User: Which surface does this nanobody cover on its target, an ABM domain-containing protein from Entotheonella?

Target: MAVRIIVTMDAVPGKRDALAEAFNAICPEVEQEPGCQQYEMHQSLAHPNRLVLLEKWDDEASLKVHQERMSERRANGFNADDYRAERWVERFVD

Starting nanobody: QVQLQESGGGLVQAGGSLRLSCAASGNTSRLYVMGWYRQAPGKEREFVAAIFRSGITNYADSVKGRFTISRDNAKNTVYLQMNSLKPEDTAVYYCASNYGFYWGQGTQVTVSS

This is the structural model for those sequences.
């Protein structure tokens, strides 16, 4: 069952570009991970500090592997929390 | 493919300075963040510093104020200026790109007391 995830983020004021850069560093590589159908950052037209990450995974197992790889990236210095004030997550299973 | 080549390591007295360089070659168009990591004998590899293509930087607390990372995008080269070196900075220093997608071979830095 495919898993759709939508992650909406509000950047700390003045830190929107840093938040975007952090994801630009990983999105092309995440897109190559097994089972990744989409991993793409979008910007709200009406709310310039709001970014939306659209994810789609083949199944829960591929998503779990991705989450383990994200833990590795955080250990290697990936840190969105310094640039992000709020975060909302929505999950849909197909 | 991307290759990363470190240079500039060596032996230095405590309080001294070294400048490390990391030259990237191959398909470098997607090197959005470059960084330095280090591994002392018997310890896990740890993050030291990173610099984004935009010039934004991030440092480990243990090196803030002493180390400076910089980047020359035209040369695809990243530098680590290490000042006020301490014996505990002794390690193999690795250049990496995109949070560890590519790694260099490492360069030894030894700080004597």
């Amino acid at each position: 069952m495919a898993v759709r995830i939508i992650v909406t983020m509000d950047a700390v004021p003045g830190k929107r570009d840093a938040l975007a850069e952090a994801f630009n560093a990983i999105c092309p590589e995440v897109e190559q991970e097994p089972g990744c159908q989409q991993y793409e950052m979008h910007q709200s037209l009406a709310h310039p500090n709001r970014l939306v990450l659209l994810e789609k995974w083949d199944d829960e197992a591929s998503l779990k592997v991705h989450q383990e790889r994200m833990s590795e990236r955080r250990a290697n210095g990936f840190n969105a929390d310094d640039y992000r004030a709020e975060r909302w997550v929505e999950r849909f299973v197909d | 493919q991307v290759q990363l080549q470190e240079s500039g390591g060596g032996l230095v007295q405590a309080g001294g300075s070294l400048r490390l360089s990391c030259a990237a070659s191959g398909n470098t168009s997607r090197l959005y963040v470059m960084g330095w990591y280090r591994q002392a004998p018997g310890k896990e590899r740890e993050f030291v510093a990173a610099i984004f293509r935009s010039g934004i930087t991030n440092y480990a607390d243990s090196v803030k104020g002493r180390f400076t990372i910089s980047r020359d995008n035209a040369k695809n080269t990243v530098y680590l200026q290490m000042n006020s070196l301490k014996p505990e900075d002794t390690a193999v220093y690795y250049c990496a790109s995109n949070y560890g997608f590519y790694w260099g071979q490492g360069t030894q830095v030894t700080v004597s007391s």

Expert: It covers a largely helical stretch of the target from A18 to E29, plus N76, G77 and F78, where another helix runs into a loop. Numbering is sequential along each chain, with no antibody scheme. All structures and binding outcomes here are computed, not measured. Each step changes the reference, the best design so far, which stays in place until a step beats it.

User: What happens to binding with Y to H at position 99 and F to Y at position 101?

Expert: It is predicted to deteriorate. In CDR3, binder Y99 lies against target A25, I26, N76, G77 and F78, while binder F101 meets target E29. Both replacements are more polar, which may suit this patch poorly, but the variant has no reliable pose to inspect.

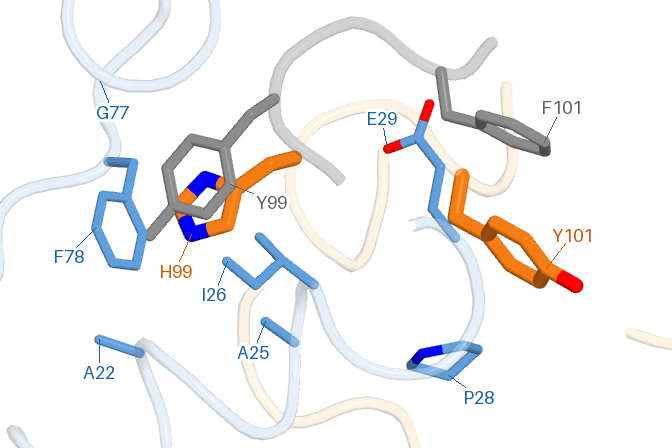
Y to H at 99 and F to Y at 101 near target A25, I26, E29 and F78, with old side chains gray, new ones orange and target residues blue. The close-ups each come from a single predicted structure, whose polar contacts are dashed; the description keeps to bonds found in a majority of the models.

User: Do R to L at position 53, I to S at 56 and Y to A at 99 make a better binder?

Expert: No, a worse one is predicted, with no dependable placement. Alanine removes the binder's ring at 99, and serine shortens the side chain resting on target A18. Both plausibly cost nonpolar contact.

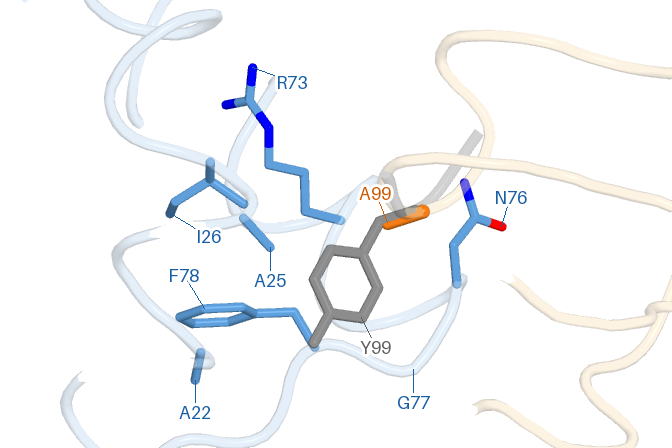
Y to A at 99, overlaid on the reference pose, near target A25, I26 and F78.

User: Would N to V at position 98 with Y to F at 99 be a step backward?

Expert: Yes, predicted binding worsens. Binder N98 only grazes target A25, and phenylalanine keeps the ring at 99, yet the pose becomes uncertain. The contacts don't explain why.

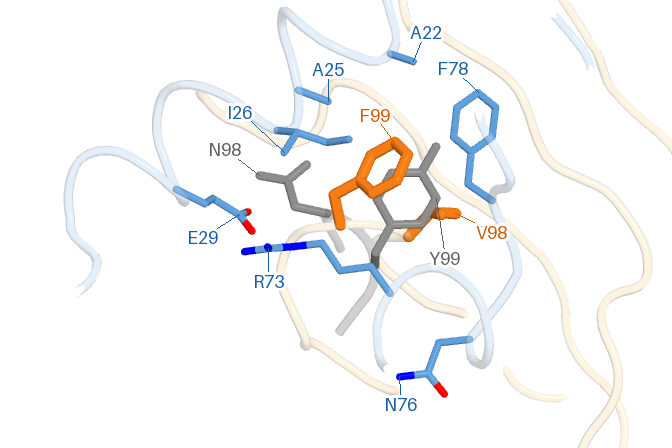
N to V at 98 and Y to F at 99 near target A25, I26 and F78.

User: Do F to L at position 52, S to R at 54 and N to T at 58 give a better or worse binder?

Expert: A worse one, by prediction. In CDR2, binder F52 rests on target E21 and A22, binder S54 brushes E21, and binder N58 has no consistent partner. No clear pose emerges, and blame can't be divided.

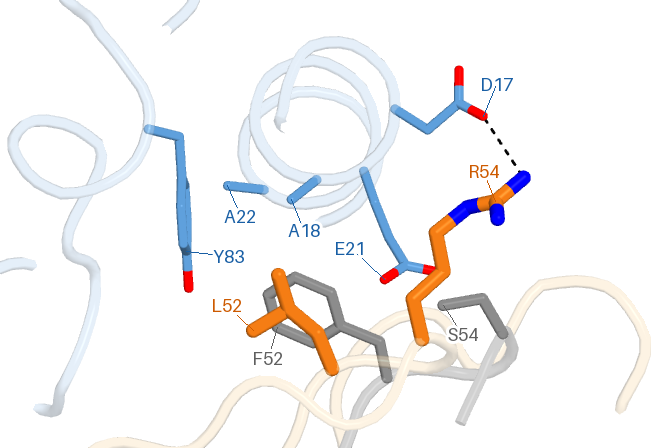
F to L at 52 and S to R at 54 near target A18, E21 and A22.

User: Hypothetically, would Y to N at position 32 and Y to K at 99 make binding worse or better?

Expert: Worse, the model suggests, and the pose is unresolved. The binder loses its CDR1 ring against target N24 and A25, and gains a charge where Y99 meets largely nonpolar surface.

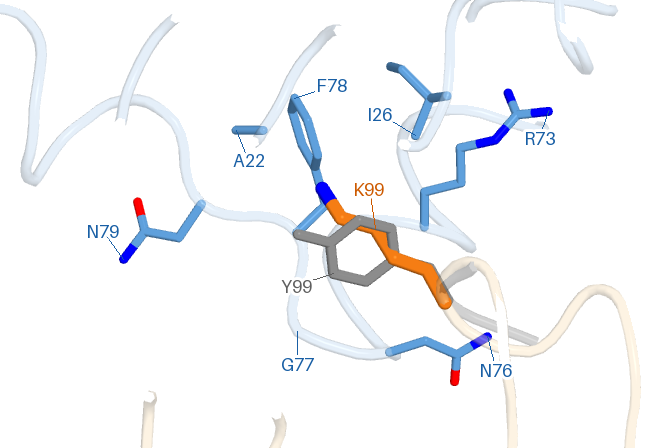
Y to K at 99, overlaid on the reference pose, near target I26, N76 and F78.

User: What happens with I to F at position 56 and Y to A at 99?

Expert: Predicted binding declines, without a credible pose. A ring at binder position 56, whose isoleucine touches target A18, apparently cannot make up for the one removed at 99.

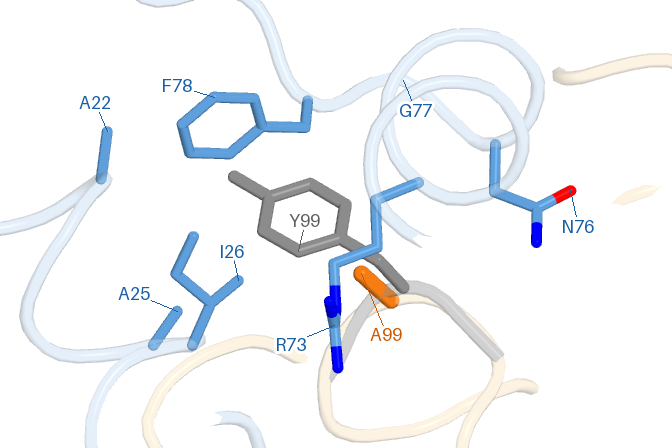
Y to A at 99, overlaid on the reference pose, near target A25, I26 and F78.

User: Do N to K at position 98 and Y to W at 99 improve the binder?

Expert: No, it is predicted to be worse and cannot be placed reliably. Tryptophan may be too bulky beside target I26 and F78, though the binder's new lysine could also matter.

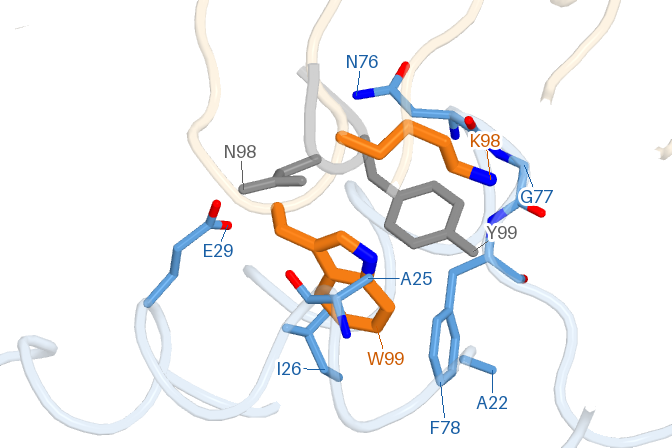
N to K at 98 and Y to W at 99, overlaid on the reference pose, near target A25, I26 and F78.

User: Would N to F at position 98, Y to I at 99 and F to L at 101 be a setback?

Expert: Yes, computed binding worsens, leaving no trustworthy pose. All three replacements are hydrophobic, so greasiness alone seems insufficient against target A25, I26 and F78. Shape probably matters too.

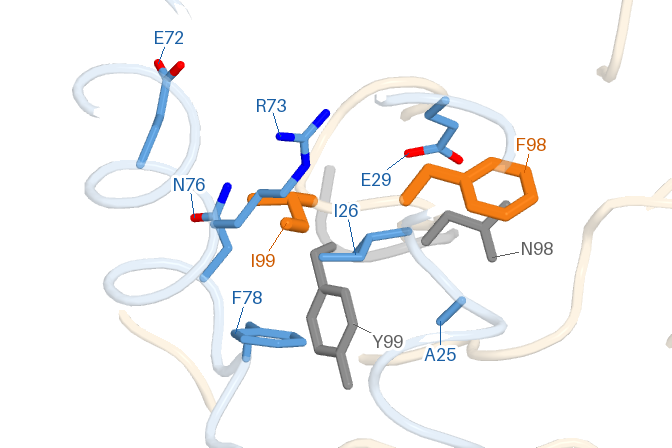
N to F at 98 and Y to I at 99, overlaid on the reference pose, near target A25, I26 and E29.

User: Is the binder better or worse with R to E at position 53, Y to F at 99 and F to Y at 101?

Expert: Neither; predicted binding is comparable, so the reference stays. Binder F99 covers target A22, A25, I26, G77 and F78 but loses N76, suggesting the hydroxyl is dispensable here. Binder Y101 still meets target E29, while binder R30 leaves target P28. Binder E53 gains a backbone hydrogen bond with target E21, perhaps offset by their like charges.

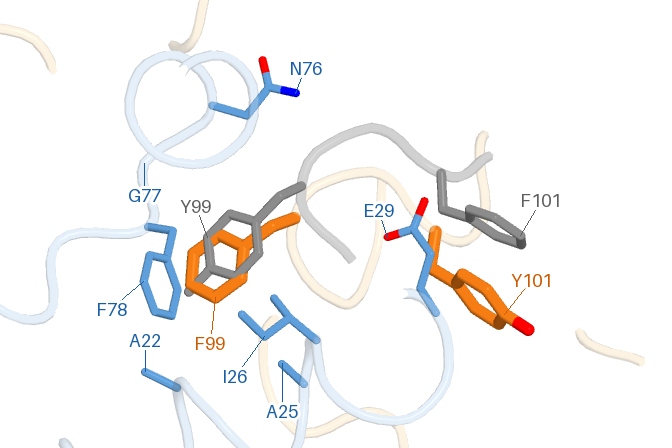
Y to F at 99 and F to Y at 101 near target A25, I26, E29 and F78.

User: Would S to D at position 54 and Y to E at 99 weaken or strengthen binding?

Expert: Weaken it, the model predicts, with no settled pose. One new carboxylate would sit near target E21 and the other against target I26 and F78, so repulsion and burial of charge are both plausible costs.

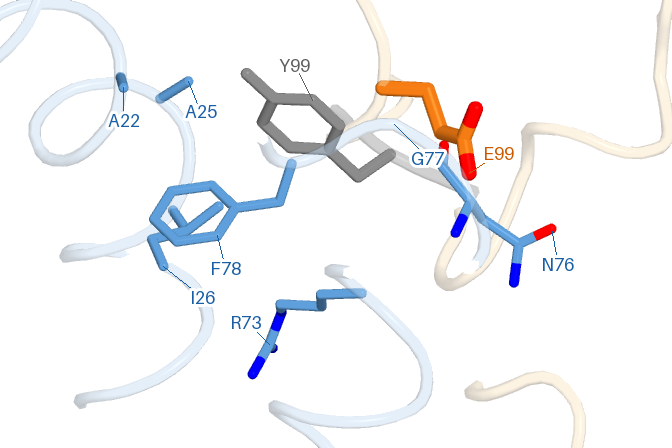
Y to E at 99 near target A25, I26 and F78.

User: What happens with Y to M at position 32 and Y to D at 99?

Expert: Binding is expected to deteriorate, and the placement is unclear. Both binder rings flanking target A25 disappear, and short, charged aspartate is unlikely to cover what Y99 does.

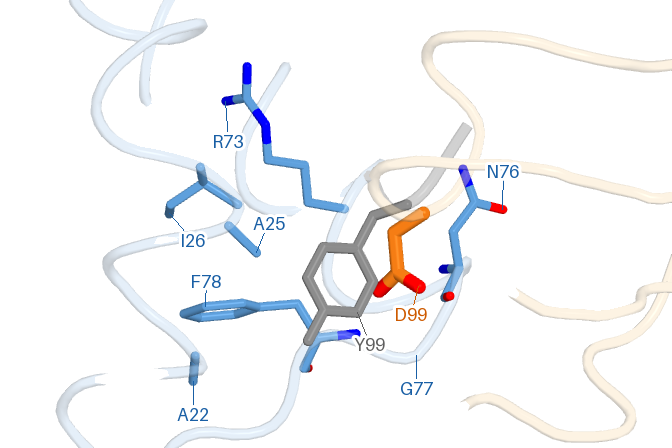
Y to D at 99, overlaid on the reference pose, near target A25, I26 and F78.

User: Do Y to R at position 32, F to L at 52 and Y to M at 99 make a better binder?

Expert: No, a predicted worse one, lacking a firm pose. Three binder rings along the target helix from E21 to I26 go at once, and flexible chains may not reproduce their flat surfaces.

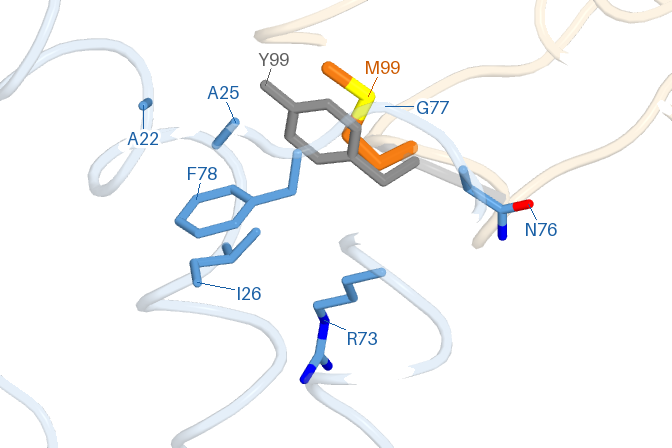
Y to M at 99, overlaid on the reference pose, near target A22, I26 and F78.

User: Would I to V at position 56 and N to G at 98 be a step backward?

Expert: No, a predicted step forward, and this becomes the reference. The pose shifts: binder V56 leaves target A18 to graze E21, and binder G98 skims target E29 and R73. Binder R30 gains a salt bridge to target E31, binder F52 reaches target A25, and binder Y99 trades target A25 for R73. Binder Y32 loses target N24. The smaller residues may permit this reseating, but neither is tested alone.

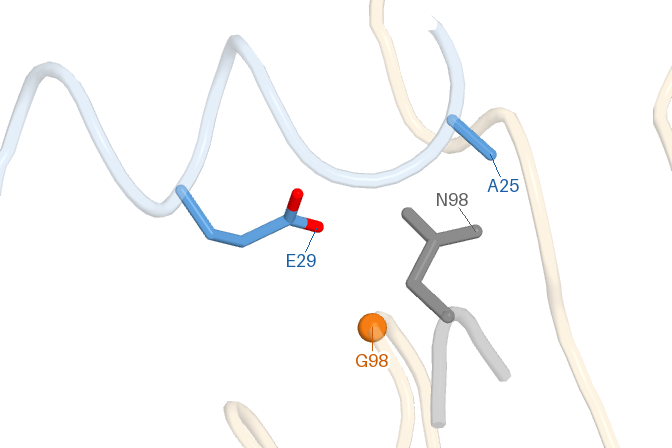
N to G at 98 near target A25 and E29.

User: Do F to L at position 52, G to N at 98 and Y to R at 102 give a better or worse binder?

Expert: A better one, by prediction, and all three carry forward. The pose moves again. Binder L52 touches target A18, E21 and Y83, where F52 touched E21 and A25, and the restored binder N98 rests on target A25. Binder Y32 regains target N24, binder F47 meets target G77, and binder S54 gains a backbone hydrogen bond with target E21. These gains seem to outweigh losses that include the salt bridge and binder Y102's hydrogen bond to target Q32; R102 finds no regular partner. Leucine at 52 also appears in two losing steps, so context probably matters.

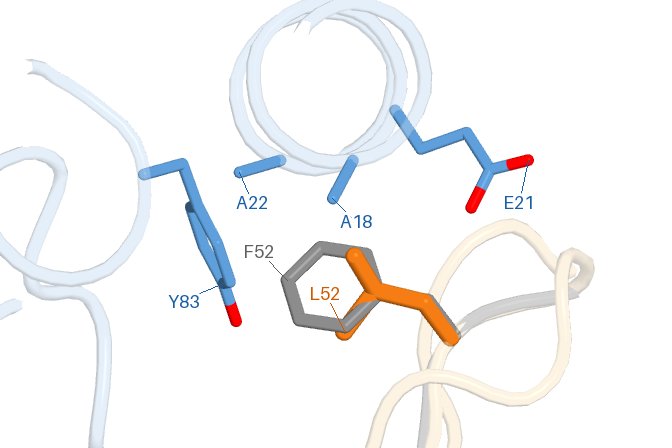
F to L at 52, with the old binder overlaid on the new pose, near target A18, E21 and Y83.

User: Would R to K at position 53, N to R at 98 and Y to F at 99 make binding worse or better?

Expert: Far worse, as modelled, with no reliable pose. Two changes are conservative, so a long, charged arginine where binder N98 meets target A25 is a suspect, though an unproven one.

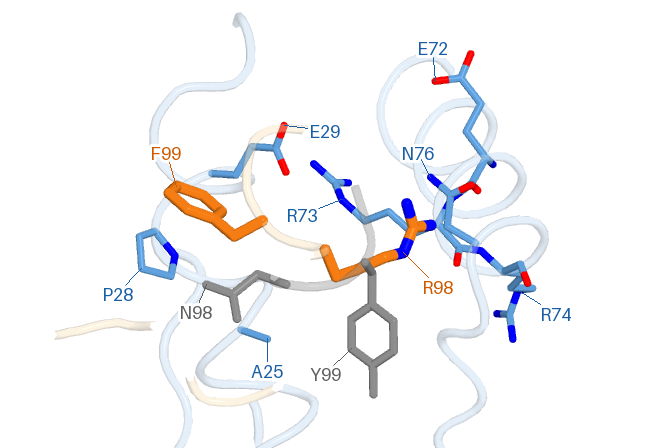
N to R at 98 and Y to F at 99, overlaid on the reference pose, near target A25, E29 and R73.

User: What happens with Y to F at position 32, S to K at 54 and Y to W at 99?

Expert: Predicted binding deteriorates sharply. Binder F32 keeps target N24 and A25, but binder K54 retains only the backbone hydrogen bond of serine's two to target E21. Binder W99 adds a hydrogen bond to the backbone of target A22, yet stops packing against A25, I26 and N76. The larger ring seems a poor fit.

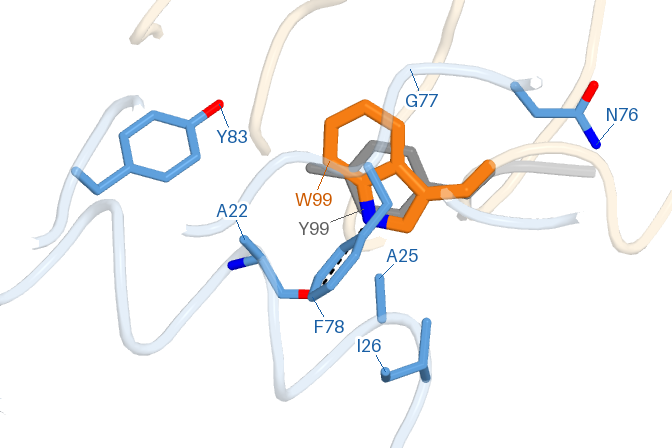
Y to W at 99 near target A22, A25, I26 and F78.

User: Do S to F at position 29 and L to I at 31 make a better binder?

Expert: Yes, the model predicts so, and this becomes the reference. Neither position holds a lasting target contact before or after, so the effect may come through the shape of CDR1. Binder Y32 and R53 now lean on target E21, and binder F47 on target N76, while binder L52 lets go of E21 and binder Y99 of N76.

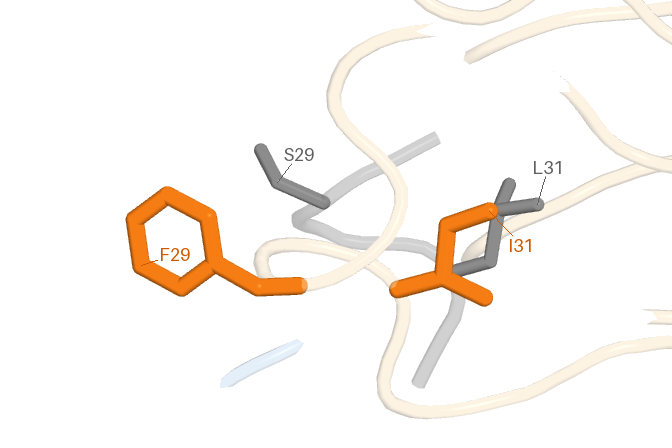
S to F at 29 and L to I at 31, with no target residue close enough to draw.

User: Would L to F at position 52, R to K at 53 and Y to F at 99 be a step backward?

Expert: Yes, predicted binding worsens. Binder F52 adds target E21 and A22, and binder K53 keeps arginine's contacts with E21. Binder F99 picks up target N76 but loses I26, while binder V33 loses target A25 and binder V56 loses target Y83. Those nonpolar contacts may be worth more than the new ones.

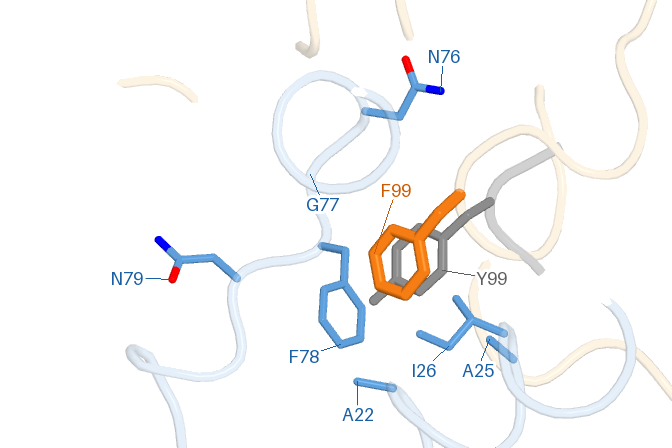
Y to F at 99 near target A25, I26, N76 and F78.

User: Do N to F at position 98 and Y to L at 99 give a better or worse binder?

Expert: A far worse one is predicted, with no convincing pose. A ring at binder position 98 may crowd target A25, while leucine probably cannot match tyrosine's spread from target A22 to F78.

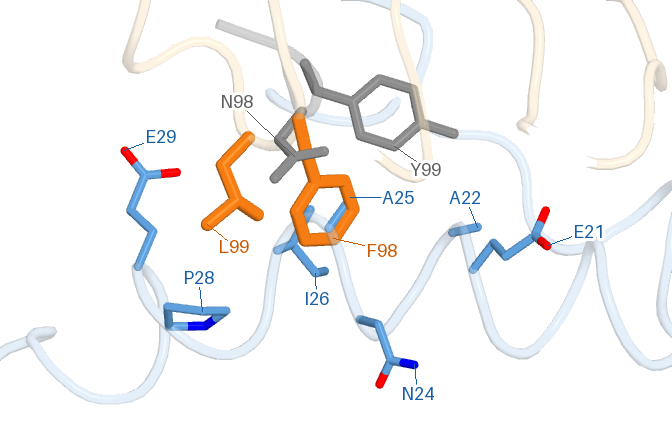
N to F at 98 and Y to L at 99, overlaid on the reference pose, near target A22, A25 and I26.

User: Which design is best overall, and what does this target want?

Expert: The best carries S to F at position 29, L to I at 31, F to L at 52, I to V at 56 and Y to R at 102. It is predicted to bind far better than the start, with a confidently modelled interface.

Final nanobody: QVQLQESGGGLVQAGGSLRLSCAASGNTFRIYVMGWYRQAPGKEREFVAAILRSGVTNYADSVKGRFTISRDNAKNTVYLQMNSLKPEDTAVYYCASNYGFRWGQGTQVTVSS

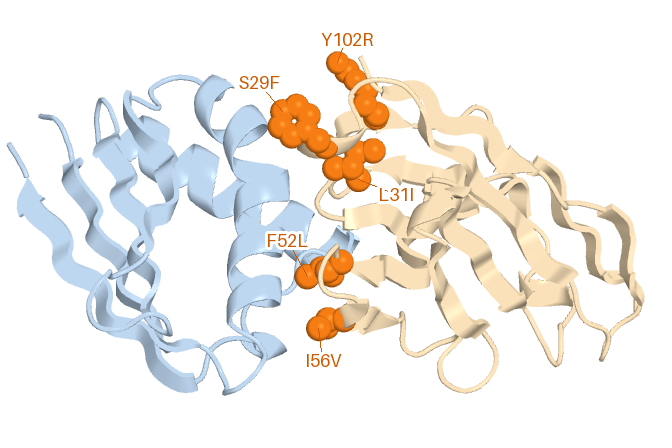
The final complex, with the target pale blue, the binder pale orange and side chains that differ from the start as orange spheres.

The predictions favor tyrosine at binder position 99, spanning target A22, A25, I26, G77 and F78. Phenylalanine holds level in one combination, and every other replacement loses, though always alongside other changes. They also favor aromatic binder residues around it: Y32 on target E21, N24 and A25, F101 on target E29, and framework Y37 and F47 at target N76 and G77.

In CDR2, the favored design sets the binder's modest aliphatic L52 and V56 against target A18 and Y83. Binder R53 and S54 hydrogen-bond with target E21, and binder N58 with the backbone of target G77. Beside target A25, the predictions favor compact binder residues, V33 and asparagine or glycine at 98. They argue against bulk at binder position 98, charge at 54, and charged, non-aromatic or oversized side chains at 99.